Researcher: The target is a bacterial protein with a NifU N-terminal domain, from the NIF system of iron-sulfur cluster assembly.

Target sequence: MQKNEYAENTDSLQKPKNMYRMNDPDGSAYIKGLCGDSMEMYLVIQDDFVKETSFFTDGCTVSIACGATVTMLAKGKRVMDVLRLSPADVLAVLPDLPEGNVHCAILAIMTLHKALADYLLSRQA

Starting 64-residue minibinder: MEEQKEKIEEALEFLIEVLKNLEFVERREEPGFDGESAEEFKKFYKELAEKLFKAARRMIKEFF

Predicted starting complex, target first:
Amino acid sequence: MQKNEYAENTDSLQKPKNMYRMNDPDGSAYIKGLCGDSMEMYLVIQDDFVKETSFFTDGCTVSIACGATVTMLAKGKRVMDVLRLSPADVLAVLPDLPEGNVHCAILAIMTLHKALADYLLSRQA
Amino acid sequence: MEEQKEKIEEALEFLIEVLKNLEFVERREEPGFDGESAEEFKKFYKELAEKLFKAARRMIKEFF
Repeated sequence: MQKNEYAENTDSLQKPKNMYRMNDPDGSAYIKGLCGDSMEMYLVIQDDFVKETSFFTDGCTVSIACGATVTMLAKGKRVMDVLRLSPADVLAVLPDLPEGNVHCAILAIMTLHKALADYLLSRQA
Repeated sequence: MEEQKEKIEEALEFLIEVLKNLEFVERREEPGFDGESAEEFKKFYKELAEKLFKAARRMIKEFF
């Protein structure tokens, strides 16, 4: 296990375990940015908490890092606390993010909030 | 009664957080925030804020 952890460093960064399209989420969203990158977010909500998250992106490794960071920050939070997440919270986790890639953090947060909105609005029939 | 008050408070706090995200988007002039992308994101938060406001207003009406 220890040797595999060292050998898997790059692979772990390129393939987050929650990078997949979820089949039956409580809320989901898709946004395609004008840069051509897209972001998908999927949420399972239980008892007003985010129980499970996943994301998918056809973007670069920075977009993957942003999606992984946003979903990691959201997991285990109350629904209201997820809305308080901002691009600044992503940048705090990824302090070396190039200025030219700040839009990736923004896209990830917007997609997360859109997925949360999908959940909240579907509850208000 | 307490359930409806809690839902109203949740909707209003939600609206406040959405407005904070809108302000953040409007202040950013980063390379990834070109005019069309920023307008699309601003429209998204404005529409979400409107939906939350309508939901909160409905809950207040039902409370009285």

Where is the site?

Modeller: It is mostly helical, spanning target V79 to P87 and V102 to L121, with loop residues such as L34 and D48 alongside. The binder presents two helices joined by a loop. All structures and effects here are computed, and none is confirmed by experiment. Each candidate is compared with the parent sequence, the best design so far.

Researcher: What does F24Y+F33D do to the binder?

Modeller: The predicted effect is negative. In the parent sequence, F24 rests on target P87 and the loop's F33 on target I106. The candidate has no reliable placement. Adding polarity at two nonpolar contacts may be the cost, but either change could be responsible.

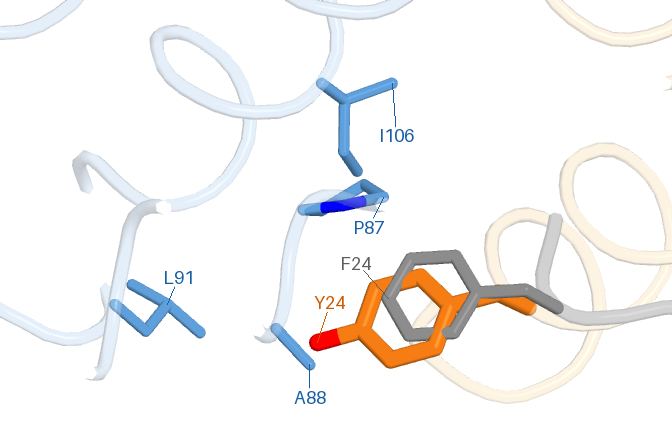
F24Y near target P87 and I106, with the old side chain gray, the new one orange and target residues blue. Each close-up shows one of several predicted models, with close polar atoms joined by dashes; some don't hold up in repeat predictions, and the text doesn't count them.

Researcher: And E10Q+E17L+E36A?

Modeller: It is predicted to be tolerated, without gain. In the first helix, Q10 replaces repulsion from target D48 with hydrogen bonds to D48 and R123. L17 touches target L83 and R84 but forfeits the salt bridge to R84, so the effects may cancel. Position 36 still only grazes the target.

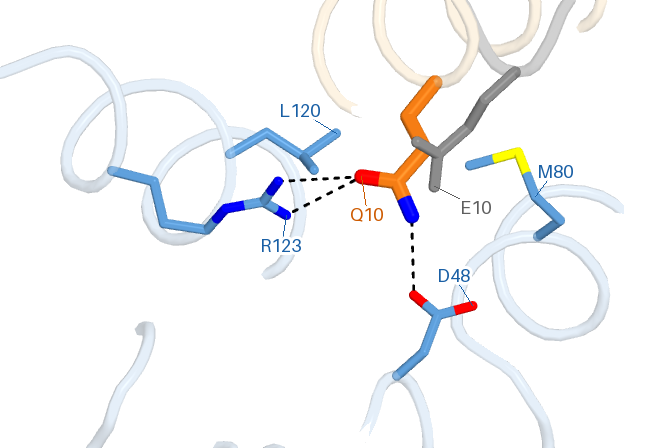
E10Q with target D48, M80 and R123.

Researcher: How does F14L+D34E+L48R fare?

Modeller: It is predicted to bind more weakly, and its position is uncertain. F14 normally lies against target M80, L83, L116 and L120, while D34 has no steady partner. L48, in the second helix, meets target A117, where a charged arginine may fit poorly.

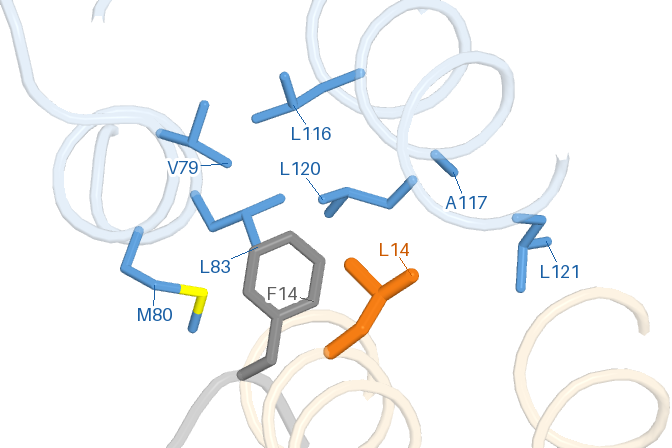
F14L with target M80, L83, L116 and L120.

Researcher: What about E30H+F44A?

Modeller: This is expected to reduce affinity, with no dependable pose. E30 makes no lasting contact, whereas the F44 ring covers target M110 and K114. Losing that nonpolar bulk is the likelier cause.

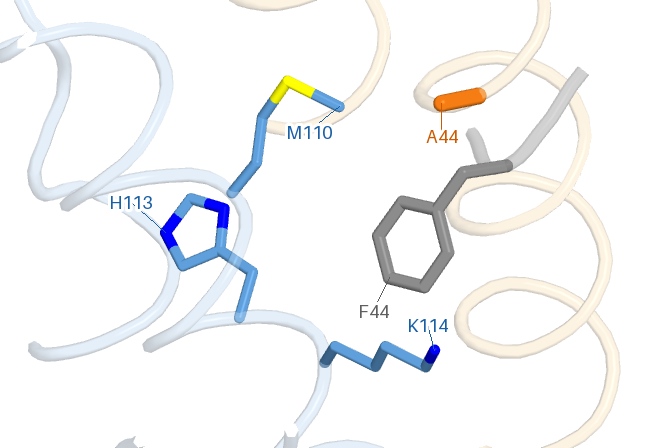
F44A with target M110 and K114.

Researcher: And E36M+E40K?

Modeller: The modelled interface deteriorates. Both glutamates sit by target L34, E40 the more firmly. Removing two negative charges and adding a positive one might matter, but without a trustworthy pose the contacts give no explanation.

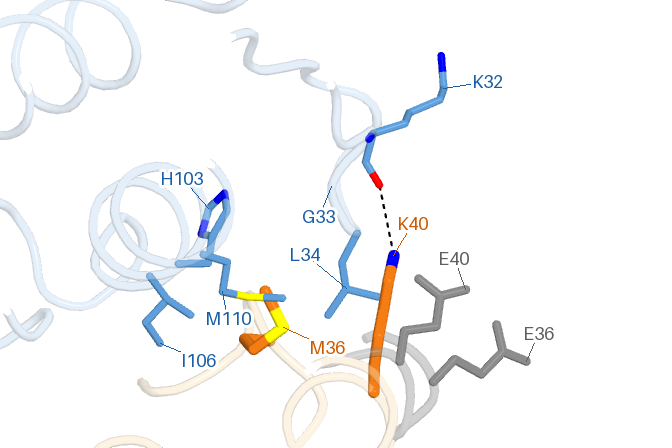
E40K and E36M near target K32, G33 and L34.

Researcher: What happens with F14L+F41Y?

Modeller: It is predicted to bind much more tightly and becomes the parent sequence. The binder shifts: L14 keeps target L83 and L116 and trades M80 and L120 for H113 and A117. Y41 keeps target I106 and M110 and adds H103. The smaller leucine may let the helices reseat, though neither change is isolated. This outweighs losing the E17 salt bridge and Y45's hydrogen bond to target H113, and shows that F14L need not be harmful.

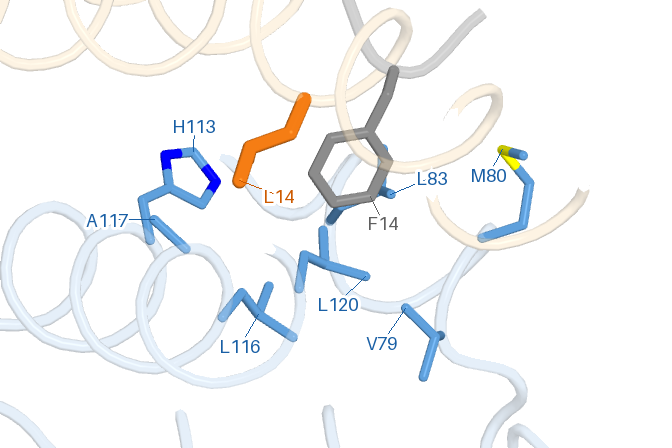
F14L with target L83, H113, L116 and A117.

Researcher: What about E6R+E10Q+E40Q?

Modeller: These changes are expected to enhance affinity, and they carry forward. E6 and E10 both crowd the acidic target D48. Now R6 forms a salt bridge with it and Q10 a hydrogen bond, plausibly turning repulsion into attraction. Q40 just brushes target K32 to L34.

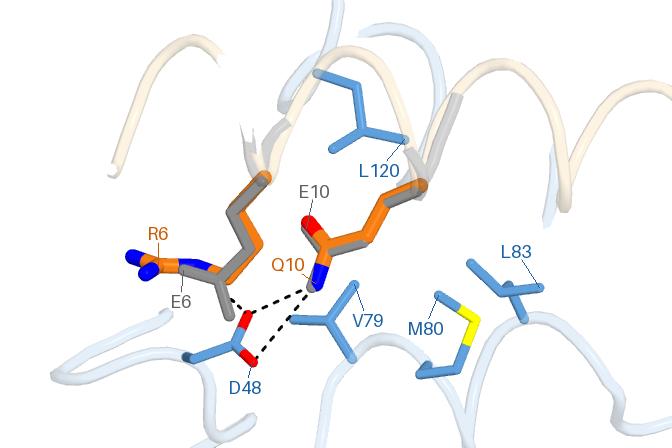
E10Q and E6R with target D48, V79 and L83.

Researcher: And E13D+E30Q+L48Y?

Modeller: The predicted effect is strongly negative. The shorter D13 loses target M80 and the salt bridge to R84, and Q30 loosens from target V102. Y48 keeps target K114 but swaps H113 for A117. The lost reach at position 13 is one suspect among several.

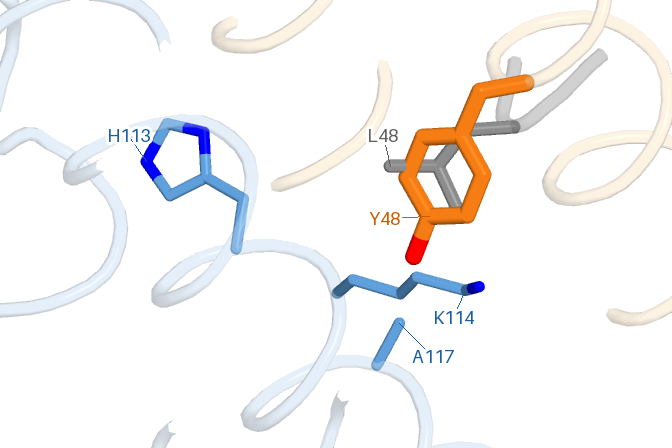
L48Y with target H113, K114 and A117.

Researcher: How does A11V+F33D compare?

Modeller: The modelled interface holds level. V11 leans more firmly on target L120 as binder K7 leaves it. D33 gives up the ring's contacts with target L34 and H103, so an aromatic there seems dispensable in this pose.

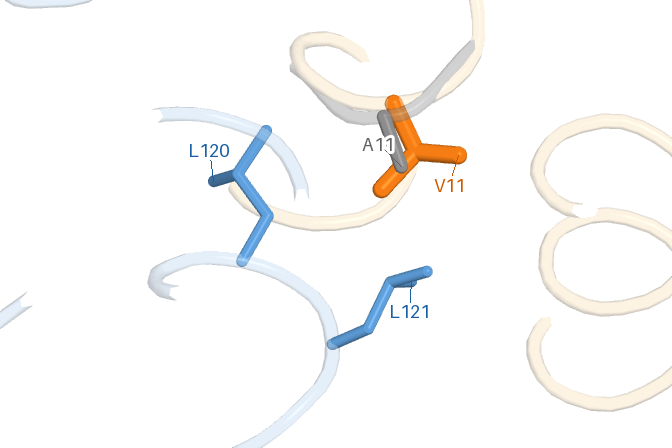
A11V with target L120 and L121.

Researcher: What of E17I+A38K+L48F?

Modeller: The predicted effect is neutral. I17 retains target L83 and R84, K38 has no steady partner, and F48 adds target A117 to H113 and K114. Binder K51 and L52 lose target L121, perhaps offsetting that. Position 48 can apparently accommodate a ring.

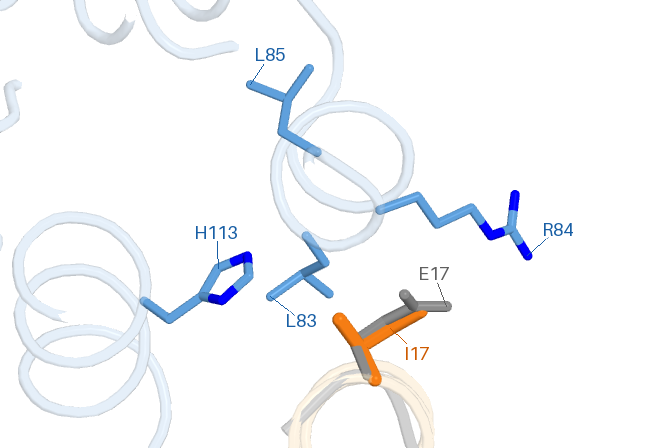
E17I with target L83 and R84.

Researcher: And F33A+S37L?

Modeller: Predicted affinity is essentially unchanged. A33 lets go of target L34 and H103, while position 37, early in the second helix, moves from L34 to H103, possibly replacing the lost packing. Binder Q40 gains a hydrogen bond to the target L34 backbone.

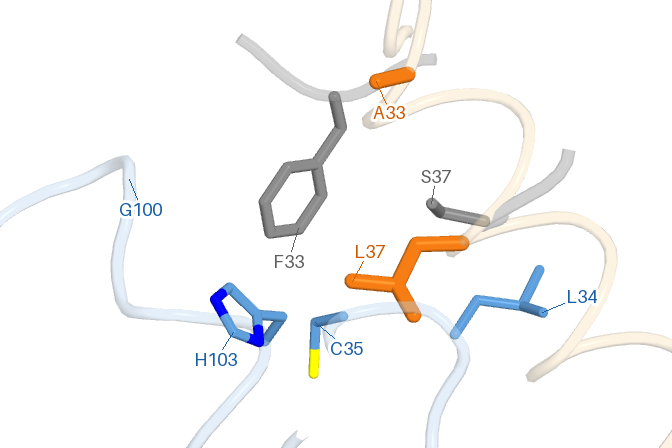
S37L and F33A with target L34 and H103.

Researcher: What does E17Q+V18N do?

Modeller: It is predicted to be damaging. Q17 keeps target L83 and R84, and N18, like the valine, only skims target H113. Binder N21 loses its hydrogen bond to H113, which may contribute, as may asparagine's poor fit in helices.

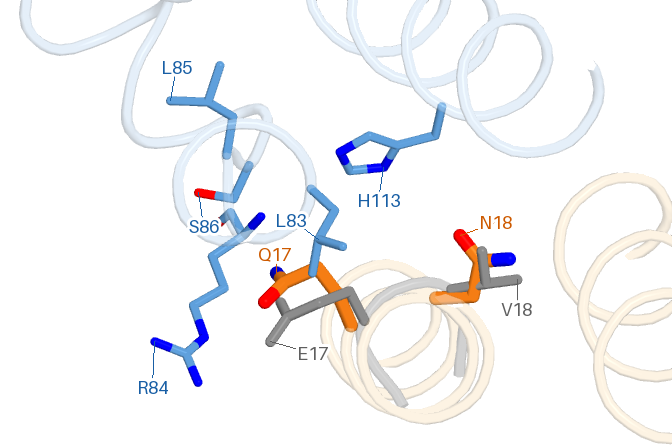
E17Q and V18N with target L83, R84 and H113.

Researcher: How about F33I+S37I?

Modeller: The modelled interface improves, giving a new parent sequence. I33 moves from target L34 and H103 to I106, and I37 leaves L34 for target C35 and H103. Q40 again bonds to the L34 backbone. That bond also accompanies F33A+S37L, so the isoleucines' nonpolar fit more likely makes the difference.

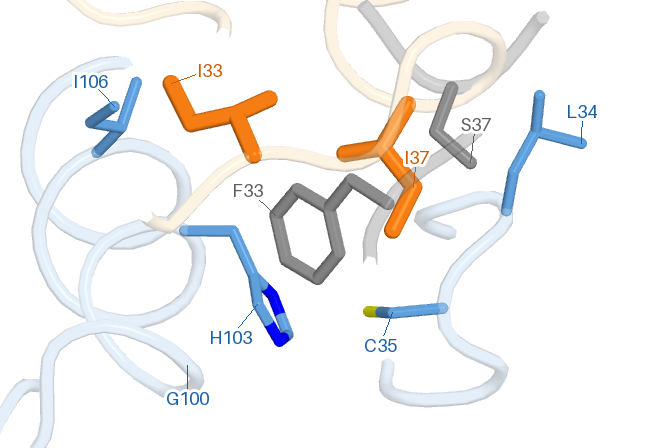
S37I and F33I with target C35, H103 and I106.

Researcher: And A11G+E13Q+P31M?

Modeller: The changes are predicted to be tolerated, with no benefit. G11 stays marginal to target L120, and M31 drops the proline's contact with target E99. Q13 loses the salt bridge but still spans target M80, L83 and R84. Set against E13D, this suggests length matters more than charge there.

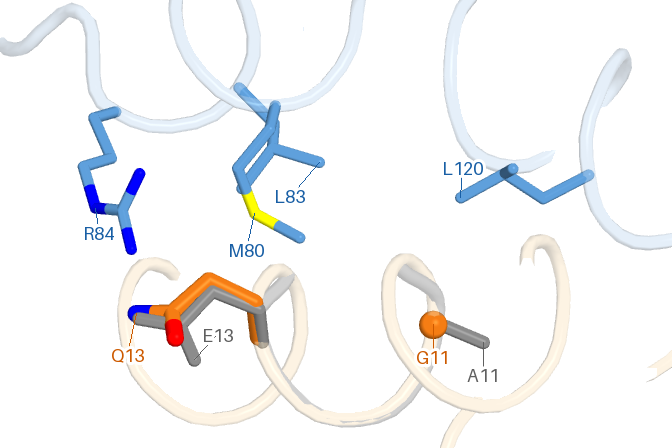
E13Q and A11G with target M80, L83, R84 and L120.

Researcher: What about E3V+K7E?

Modeller: It is expected to bind about equally well. Position 3 stays clear of the target. E7 gives up the lysine's packing on target Y119 and L120 and only grazes R123 and Q124, so that packing seems optional.

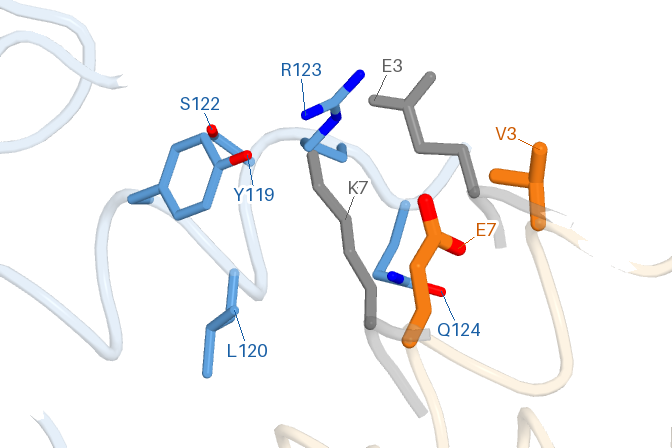
K7E and E3V near target Y119, L120 and R123.

Researcher: And F24L+F44M+L48R?

Modeller: The candidate is predicted to bind far more weakly and finds no convincing pose. It removes the rings resting on target I106 (F24) and on target I31, M110 and K114 (F44). It also puts arginine by target H113, near the positive K114. Any of these could contribute.

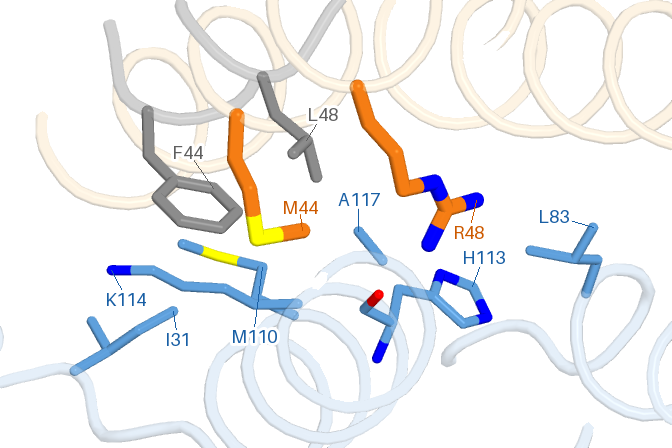
F44M and L48R with target M110, H113 and K114.

Researcher: What does R28L+E62K+F64Q do?

Modeller: It is predicted to be advantageous and is kept. L28, in the loop, comes lightly against target V102 and I106, where the arginine has no steady contact, while I33 loses I106. Positions 62 and 64 remain off the interface. These contacts do little to explain the gain.

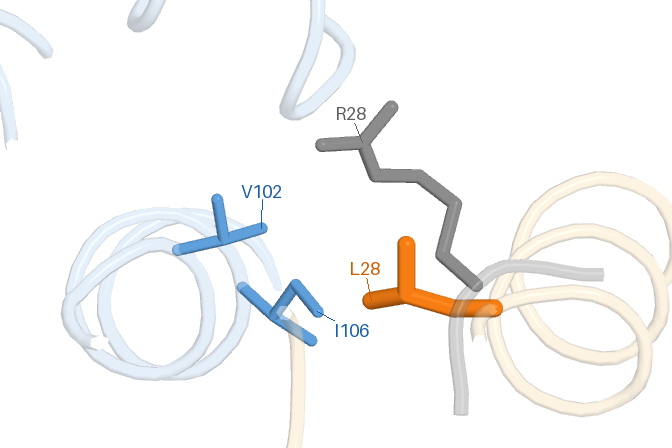
R28L with target V102 and I106.

Researcher: Which design is best overall?

Modeller: That one, with a confidently modelled interface and much tighter predicted binding than the start.

Final sequence: MEEQKRKIEQALELLIEVLKNLEFVERLEEPGIDGEIAEQYKKFYKELAEKLFKAARRMIKKFQ

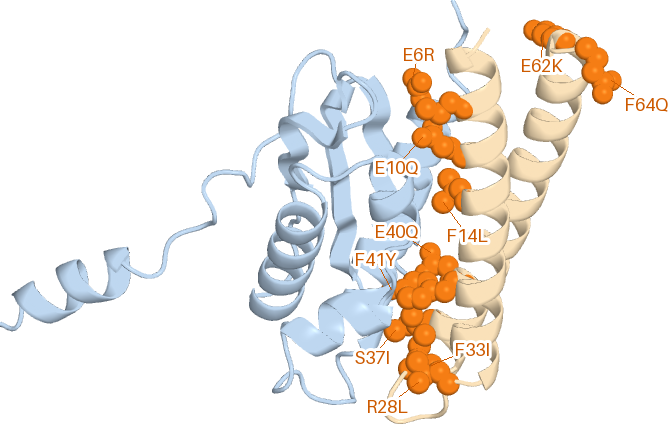
The whole final complex, with the target pale blue, the binder pale orange and side chains that differ from the start as orange spheres.

Researcher: So what does this target want from a binder?

Modeller: The predictions favor a nonpolar core: binder L14 against target L83, L116 and A117, F24 against P87 and I106, Y41 along H103 to M110, and F44 over M110 and K114. Isoleucines at binder 33 and 37 help as a pair, and leucine or phenylalanine suits 48.

Around the edge, they favor R6 and Q10 facing target D48, a long glutamate or glutamine at 13 beside target R84, and hydrogen bonds from N21 to target H113 and Q40 to the target L34 backbone.

They disfavor acids near target D48, replacing F24 or F44, shortening position 13, and arginine at 48. Because the changes come in groups, each preference is an inference.